# A helical minibinder against a cyanobacterial S23 ribosomal protein

A tryptophan stands on a helix of the S23 ribosomal protein from Cyanobacteriota, at one end of a largely helical site that mixes nonpolar and charged side chains. A 64-residue minibinder was modelled against this site and varied, each mutant being compared with the baseline, the best design up to that point. All structures and binding effects described here came from prediction, not from laboratory measurement.

Target sequence: MSYREQFIWKNRIALAIQCYQLTEHFPKSELYGLTSQIRSSCVSVPSNIAEGYGRKTKTEYIQFLHIALGSLRELDTQLIIAKEVKLANQELFIPVMGEVDRLQGILVSTLQKMKT

Starting binder: DKEKAEKEAAKRQNKNIFEILDEAGEDPEKLKDPEHLKKLFKKYKISEKQQKSFTKALKAVLGQ

The predicted pose of the binder on its target:
Amino acid sequence: MSYREQFIWKNRIALAIQCYQLTEHFPKSELYGLTSQIRSSCVSVPSNIAEGYGRKTKTEYIQFLHIALGSLRELDTQLIIAKEVKLANQELFIPVMGEVDRLQGILVSTLQKMKT
Amino acid sequence: DKEKAEKEAAKRQNKNIFEILDEAGEDPEKLKDPEHLKKLFKKYKISEKQQKSFTKALKAVLGQ
Repeated sequence: MSYREQFIWKNRIALAIQCYQLTEHFPKSELYGLTSQIRSSCVSVPSNIAEGYGRKTKTEYIQFLHIALGSLRELDTQLIIAKEVKLANQELFIPVMGEVDRLQGILVSTLQKMKT
Repeated sequence: DKEKAEKEAAKRQNKNIFEILDEAGEDPEKLKDPEHLKKLFKKYKISEKQQKSFTKALKAVLGQ
């Protein structure tokens, strides 16, 4: 497996772990609100990347990376809202939101390279 | 002061996640093995609270 594939694997799983750990700090009133939404979005990222790895064509792989990128953008919005309404200590959001940004950048770079 | 302590705790928590994933490598089956995961949690001194959320996230991502 390439270094890029290893990096994507590690970071997509780390993001999900970070999101679950972050949302454990949210009040129970959010269990079916932002907690549920954030957990759904963060799991969708690694699931679509794994689905893409199982595909035999470049076109199919690109499609799943775009879906994963959409899930990351949705997650970013949910984290911004959760942080703004102070569902947890502000410092707890920093590494999670940083990881979203990093993974977005890697997926965009990967998609750009696959255009050639 | 309090803000600095929370920032450092979050930074250490993030580092522990990546260290565990680095040690597991690219073999997700190691992360599915409860005994292997317990060894990792002990090695990196992961609290019981953090172990529960970590395990829950892994089950969701890896399709336990």

## The helical face from Trp9 to Tyr20

The first mutant combined E3A and A57S. Binder Glu3, in helix 1, lay against the like-charged target Glu91, while Ala57, in helix 4, rested on target Ile17 and Tyr20. The pair ranked far worse, and no reliable binding pose emerged. A hydroxyl may have been unwelcome in the nonpolar contact, although the substitutions were not tested apart.

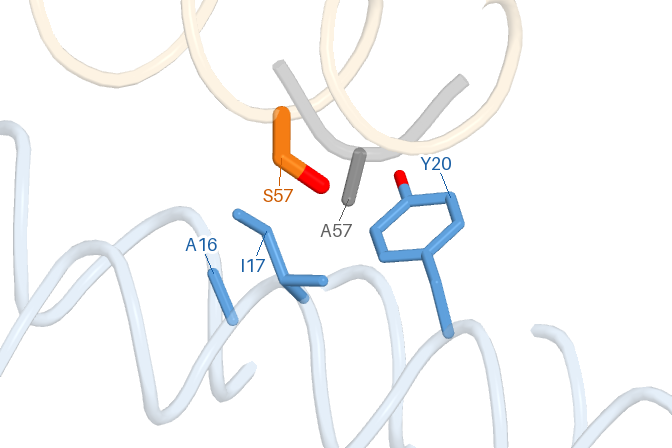
Substitution A57S near target Ala16, Ile17 and Tyr20, with the old side chain gray, the new one orange and target residues blue. Dashes in these pictures mark polar contacts in a single prediction; the discussion ignores those that don't recur across predictions.

F18D was next paired with A57L. Binder Phe18 had covered target Lys10, Asn11 and Ala14, and Ala57 had met Ile17 and Tyr20. This mutant was predicted to bind much worse and could not be placed with confidence. Exchanging a ring for a charge, crowding position 57, or both could have been responsible.

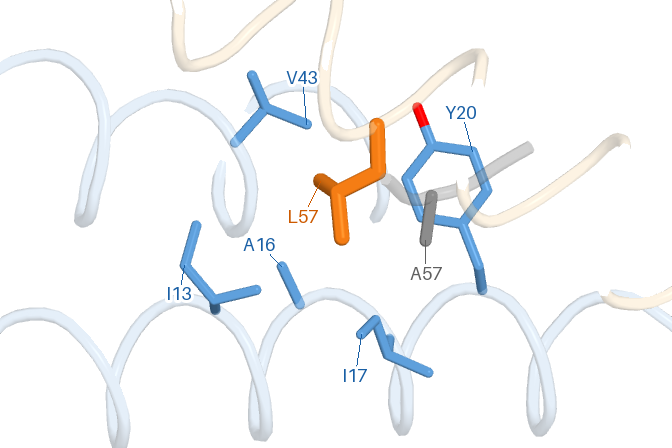
Substitution A57L among target Ile13, Ala16, Ile17, Tyr20 and Val43.

I17M and L21F altered neighboring turns of helix 1. Binder Ile17 had contacted target Ala14, Ile17 and Gln18, and binder Leu21 had contacted target Lys10, Ile13 and Ala14. Together they were predicted to destabilize the complex severely, leaving its geometry uncertain. Both replacements were nonpolar, which suggested that shape mattered as well as hydrophobicity.

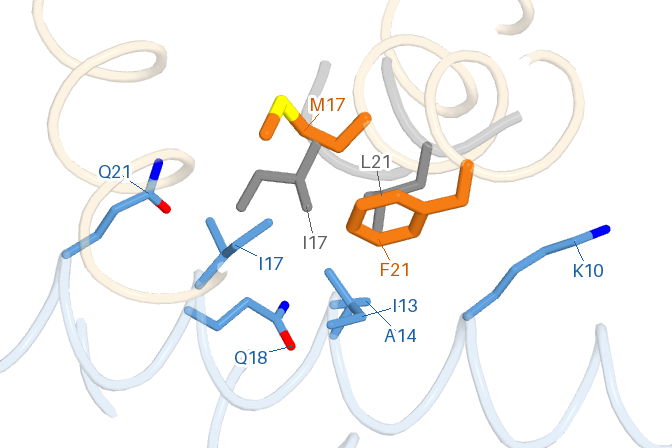
Substitutions I17M and L21F opposite target Lys10, Ile13, Ala14, Ile17, Gln18 and Gln21.

L62M replaced a helix 4 leucine that only grazed target Ile13. It was predicted to be tolerated, and the baseline was kept. The methionine made no persistent target contact, consistent with a peripheral position.

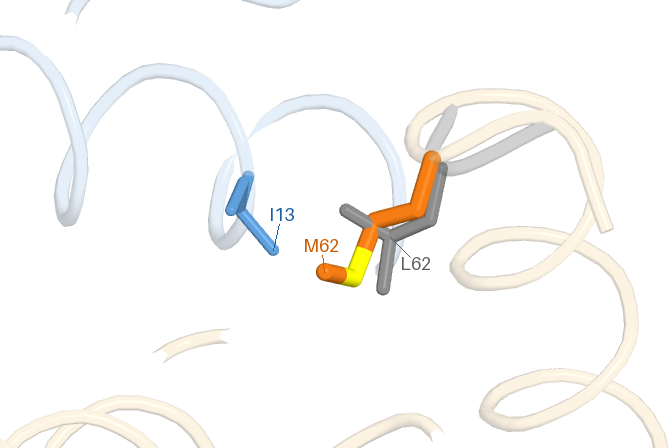
Substitution L62M beside target Ile13.

G25V added a side chain in helix 1 where glycine had scarcely reached target Trp9. The mutant was predicted to bind far better and became the baseline. Val25 packed against target Gln6 and Trp9, and binder Leu21 now reached Trp9 too. Farther away, binder Lys7 gained a salt bridge to target Glu91, Glu3 moved away from that like charge, and Gln13 lost its contacts with target Gln21. Fuller nonpolar coverage of the indole ring was the likely source of the gain.

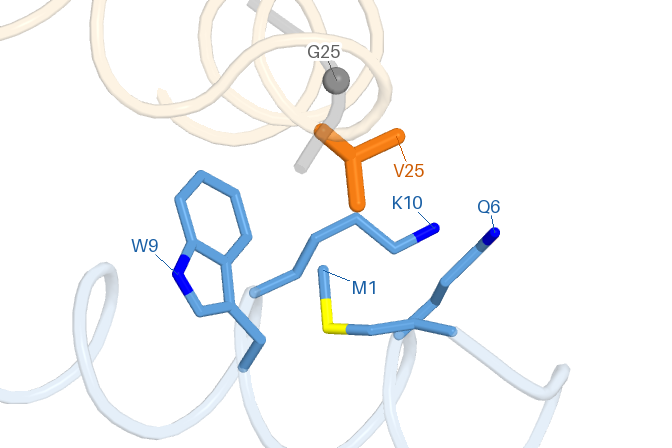
Substitution G25V near target Met1, Gln6, Trp9 and Lys10.

L21E and A24P fell in the same region, where binder Leu21 contacted target Trp9, Lys10, Ile13 and Ala14, and Ala24 brushed Trp9. The combination was predicted to be highly damaging, and it yielded no dependable pose. Burying a carboxylate is costly and proline disrupts helical hydrogen bonding, so either could have contributed.

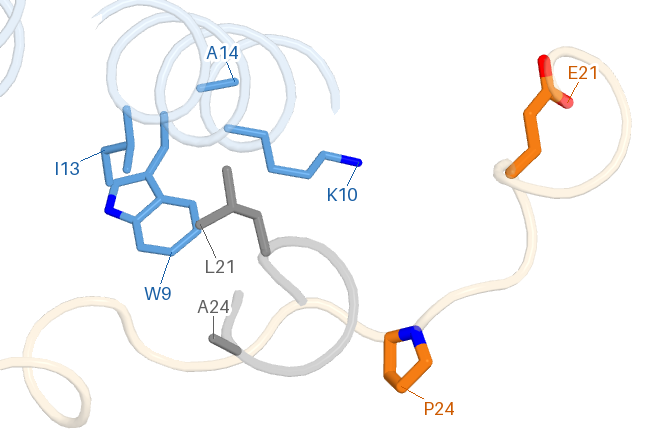
Substitutions L21E and A24P, laid onto the baseline pose, with target Trp9, Lys10, Ile13 and Ala14.

L58A shortened a helix 4 residue that lightly touched target Ile13 and Ile17. It ranked worse. Ala58 had no stable target contact, and a salt bridge from binder Lys56 to target Glu24 did not compensate. So little contact was lost that the leucine may instead have served to support the binder's own fold.

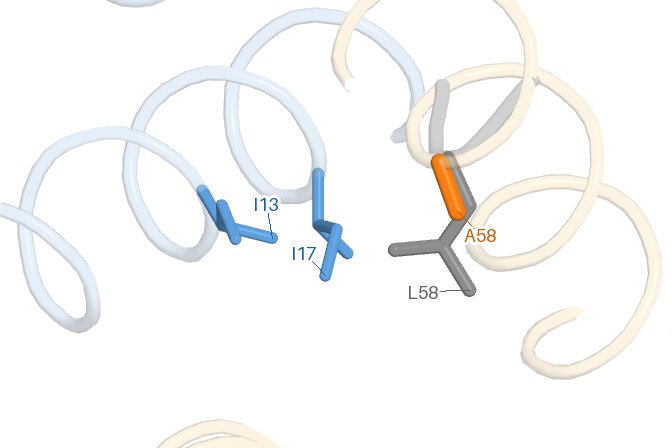
Substitution L58A opposite target Ile13 and Ile17.

## The edge around Asn89 and Glu91

E6Y replaced a helix 1 glutamate that hydrogen-bonded to Asn89, in a target loop. Binding was predicted to weaken sharply. Tyr6 lay on target Ile94, binder Ala10 met Pro95, and Lys56 paired with Glu24, but binder Lys7 lost both its packing and its salt bridge with target Glu91. Accommodating the ring had apparently displaced this end of the helix.

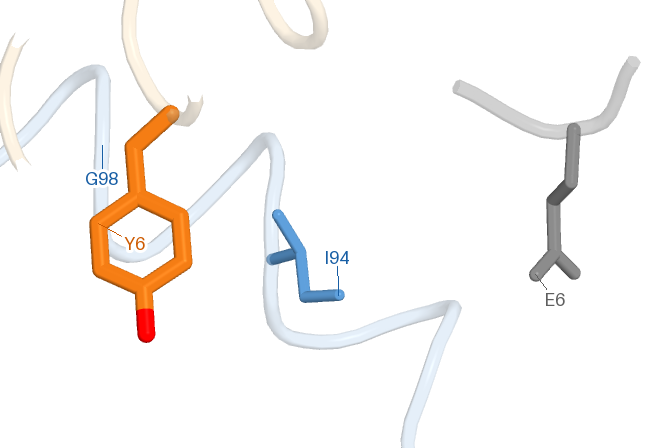
Substitution E6Y near target Ile94 and Gly98, with the old binder laid onto the new pose.

E6F exchanged the same Asn89-bonded glutamate for a ring without a hydroxyl. This mutant also ranked worse, though less severely. Phe6 only skimmed target Glu91, and binder Lys7 again lost its hold there, while Phe18 gained contact with target Lys10 and Lys56 with Glu24. Both aromatics thus seemed to disturb the neighboring ion pair.

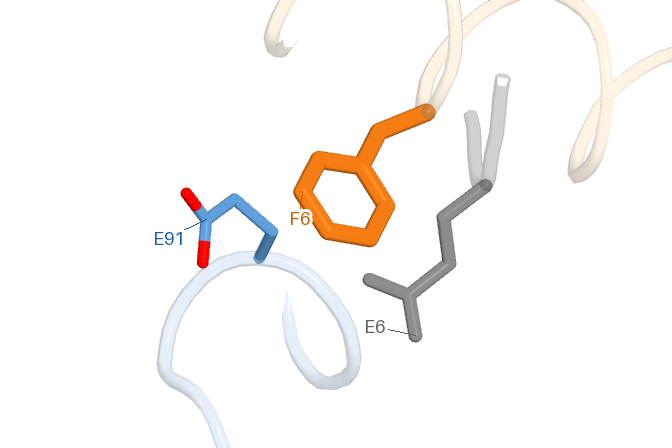
Substitution E6F near target Glu91, with the old binder laid onto the new pose.

## The aromatic residues and the surface between them

K56T removed a helix 4 lysine that lay on target Tyr20, close to the like charge of Arg39. The ranking hardly moved, and the baseline stayed. Thr56 retained the Tyr20 contact, so length and charge seemed dispensable. Binder Glu3 also took over from Glu6 in hydrogen bonding to target Asn89, suggesting that this partner was interchangeable.

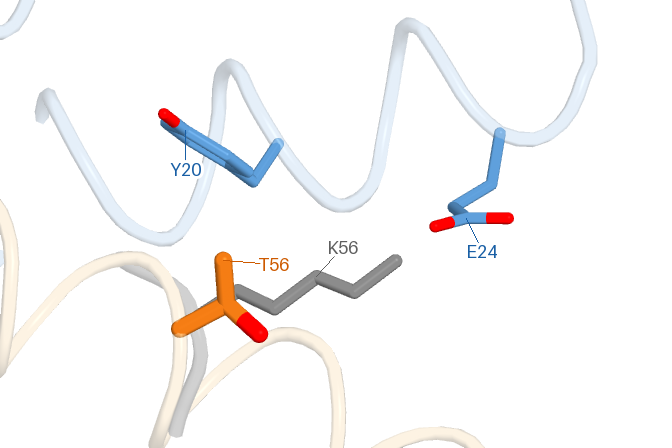
Substitution K56T beside target Tyr20 and Glu24.

L31Y enlarged a helix 2 residue that packed against target Trp9. It was predicted to destabilize the complex greatly, and no trustworthy pose remained. The rigid, hydroxyl-bearing ring probably did not fit the space that leucine had filled.

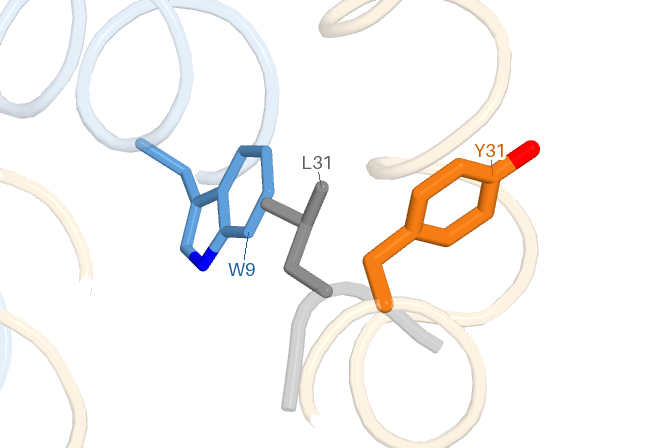
Substitution L31Y next to target Trp9.

L21A with A57I shrank one binder side chain and enlarged another. Leu21 had spanned target Trp9, Lys10, Ile13 and Ala14, while Ala57 had faced Ile17 and Tyr20. The mutant ranked far worse, with its placement unresolved. A cavity at position 21 and crowding at 57 were both plausible causes.

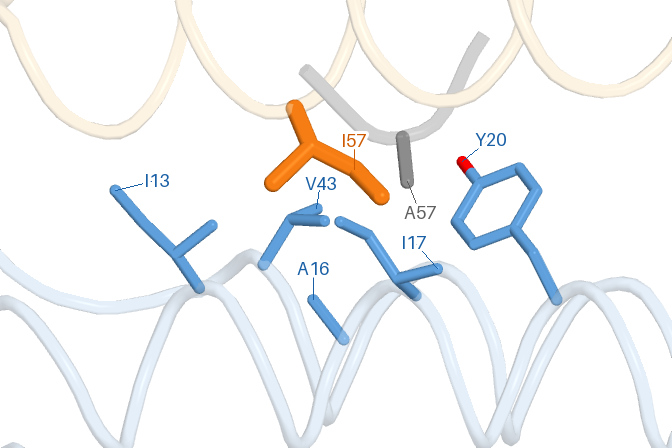
Substitution A57I among target Ile13, Ala16, Ile17, Tyr20 and Val43.

I17V trimmed one carbon from binder Ile17, which contacted target Ala14 and Ile17. Worse binding was predicted. Valine kept both partners, while binder Val61 left target Pro46 and Lys56 paired with Glu24. These contacts did not clearly explain the result, though the smaller side chain may have packed more loosely.

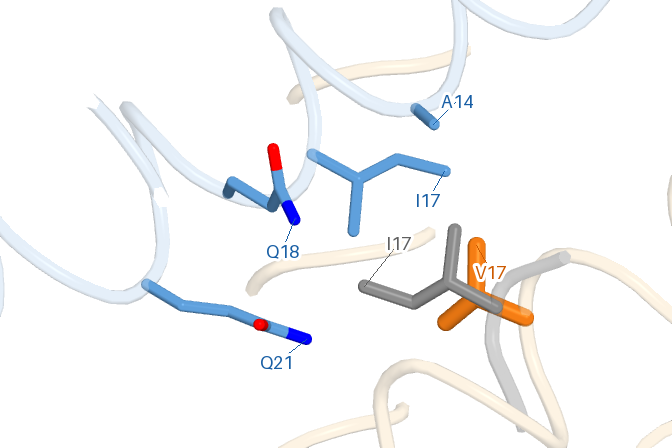
Substitution I17V opposite target Ala14, Ile17, Gln18 and Gln21.

## The polar margins near Leu92, Glu24 and Glu99

A10Q lengthened a helix 1 residue that had only just reached target Leu92. It was predicted to strengthen binding and was carried forward alongside G25V. Gln10 hydrogen-bonded to the Leu92 backbone and packed on Leu92 and Pro95. Binder Glu3 gained a backbone hydrogen bond with target Asn89, although Val61 lost Pro46. Glutamine probably suited the position because it could span the gap and offer a polar tip to the main chain.

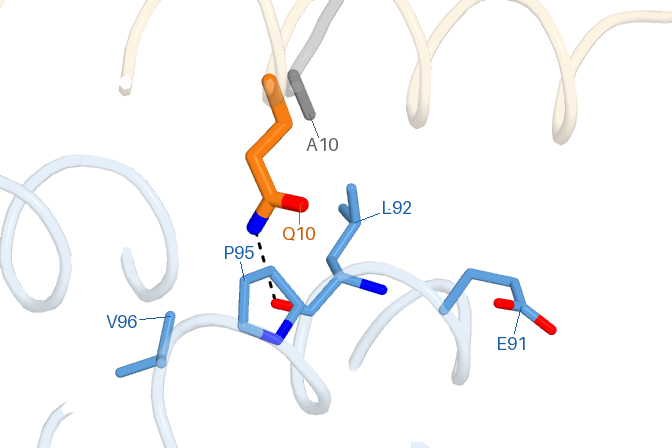
Substitution A10Q near target Glu91, Leu92, Pro95 and Val96.

Q50P and S53I were introduced together in helix 4, where Gln50 had slight contact with target Gln21 and Ser53 lay on Tyr20 and Gln21. The pair was predicted to be advantageous and entered the baseline. Pro50 had no lasting target contact, whereas Ile53 covered Tyr20, Gln21 and Glu24. Binder Glu6 gained packing on target Leu92 and Gln13 on Gln21, while Ala60 left Val43. Isoleucine may have buried more surface, and proline may have steadied the start of the helix, but their contributions could not be separated.

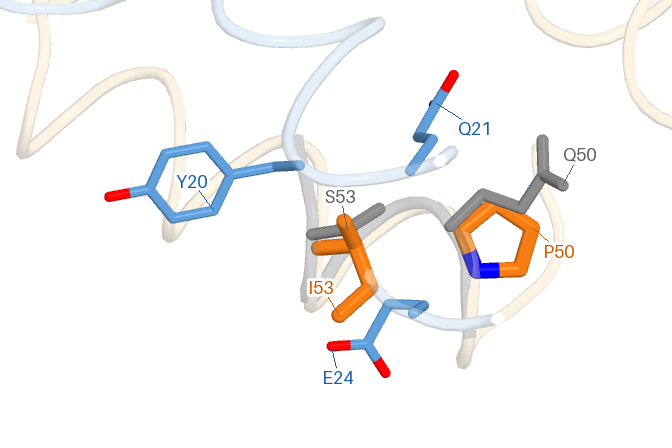
Substitutions Q50P and S53I near target Tyr20, Gln21 and Glu24.

K56E reversed the charge of the binder lysine lying on target Tyr20 near Arg39. It was predicted to be tolerated, without displacing the baseline. Glu56 kept the Tyr20 contact and removed the like-charge pairing, but formed no salt bridge. As with threonine, charge here appeared to matter little.

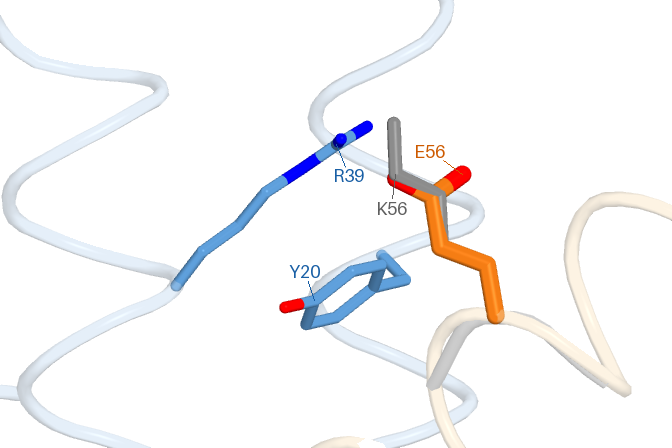
Substitution K56E beside target Tyr20 and Arg39.

F18Y added a hydroxyl to the binder ring resting on target Ala14. The mutant ranked about level with the baseline and was not retained. Tyr18 kept that contact, packed on target Glu99, and hydrogen-bonded to Asn11 and Glu99. These bonds may merely have replaced ones made with water.

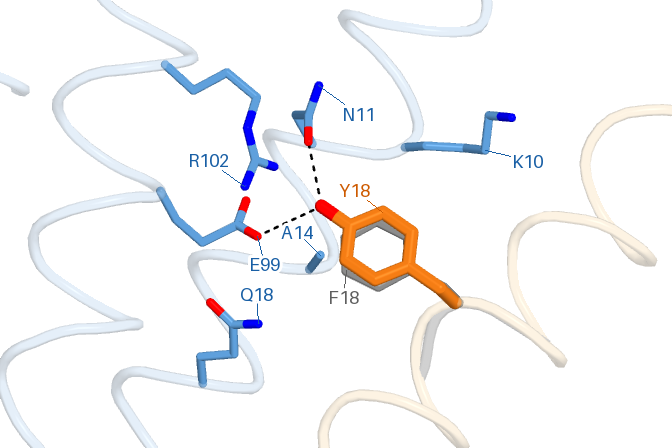
Substitution F18Y among target Lys10, Asn11, Ala14, Gln18, Glu99 and Arg102.

K7R exchanged the binder lysine that packed and formed a salt bridge with target Glu91. Predicted binding was essentially unchanged, so lysine stayed. Arg7 touched Glu91 and Pro95 without the salt bridge, and binder Gln10 lost Pro95. The gains and losses may have cancelled.

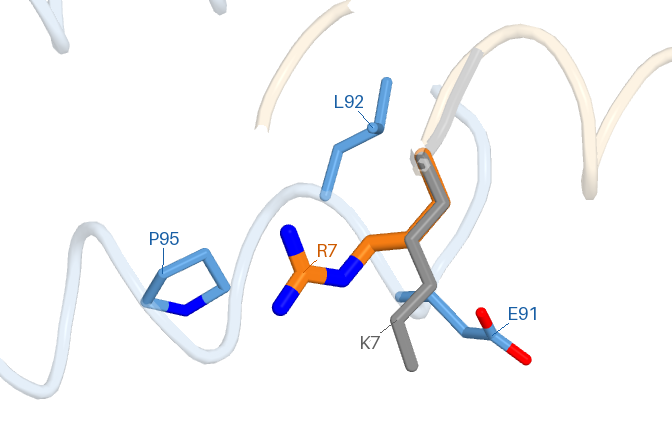
Substitution K7R near target Glu91, Leu92 and Pro95.

## The interface as a whole

The best design carried A10Q, G25V, Q50P and S53I. It ranked far better than the starting binder, and its interface was predicted with confidence.

Final binder: DKEKAEKEAQKRQNKNIFEILDEAVEDPEKLKDPEHLKKLFKKYKISEKPQKIFTKALKAVLGQ

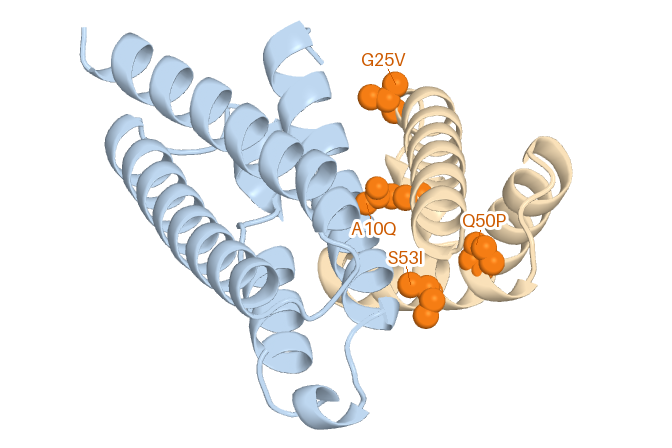
The final complex, with the target pale blue, the binder pale orange and side chains that differ from the start shown as orange spheres.

The predictions favored a closely fitted nonpolar surface around target Trp9, supplied by binder Leu21, Val25, Pro28 and Leu31. Valine in place of glycine at position 25 gave the largest predicted gain. Along target Ile13, Ala14, Ile17 and Tyr20, they favored keeping binder Ile17, Phe54, Ala57 and Val61, supported by Leu58, with Ile53 (tested only together with Pro50) extending the coverage to Glu24. At the other end, the preferred arrangement had binder Gln10 reaching the target Leu92 backbone and Lys7 or arginine beside Glu91. Binder positions 18, 56 and 62 accepted tyrosine, either threonine or glutamate, and methionine, respectively, without predicted benefit.

The models argued against aromatic residues at binder position 6, tyrosine at 31, and shortening Ile17 or Leu58. Every mutant that altered Leu21 or Ala57 also ranked far worse, although each carried a second substitution, so leaving both in place was the cautious reading of the predictions.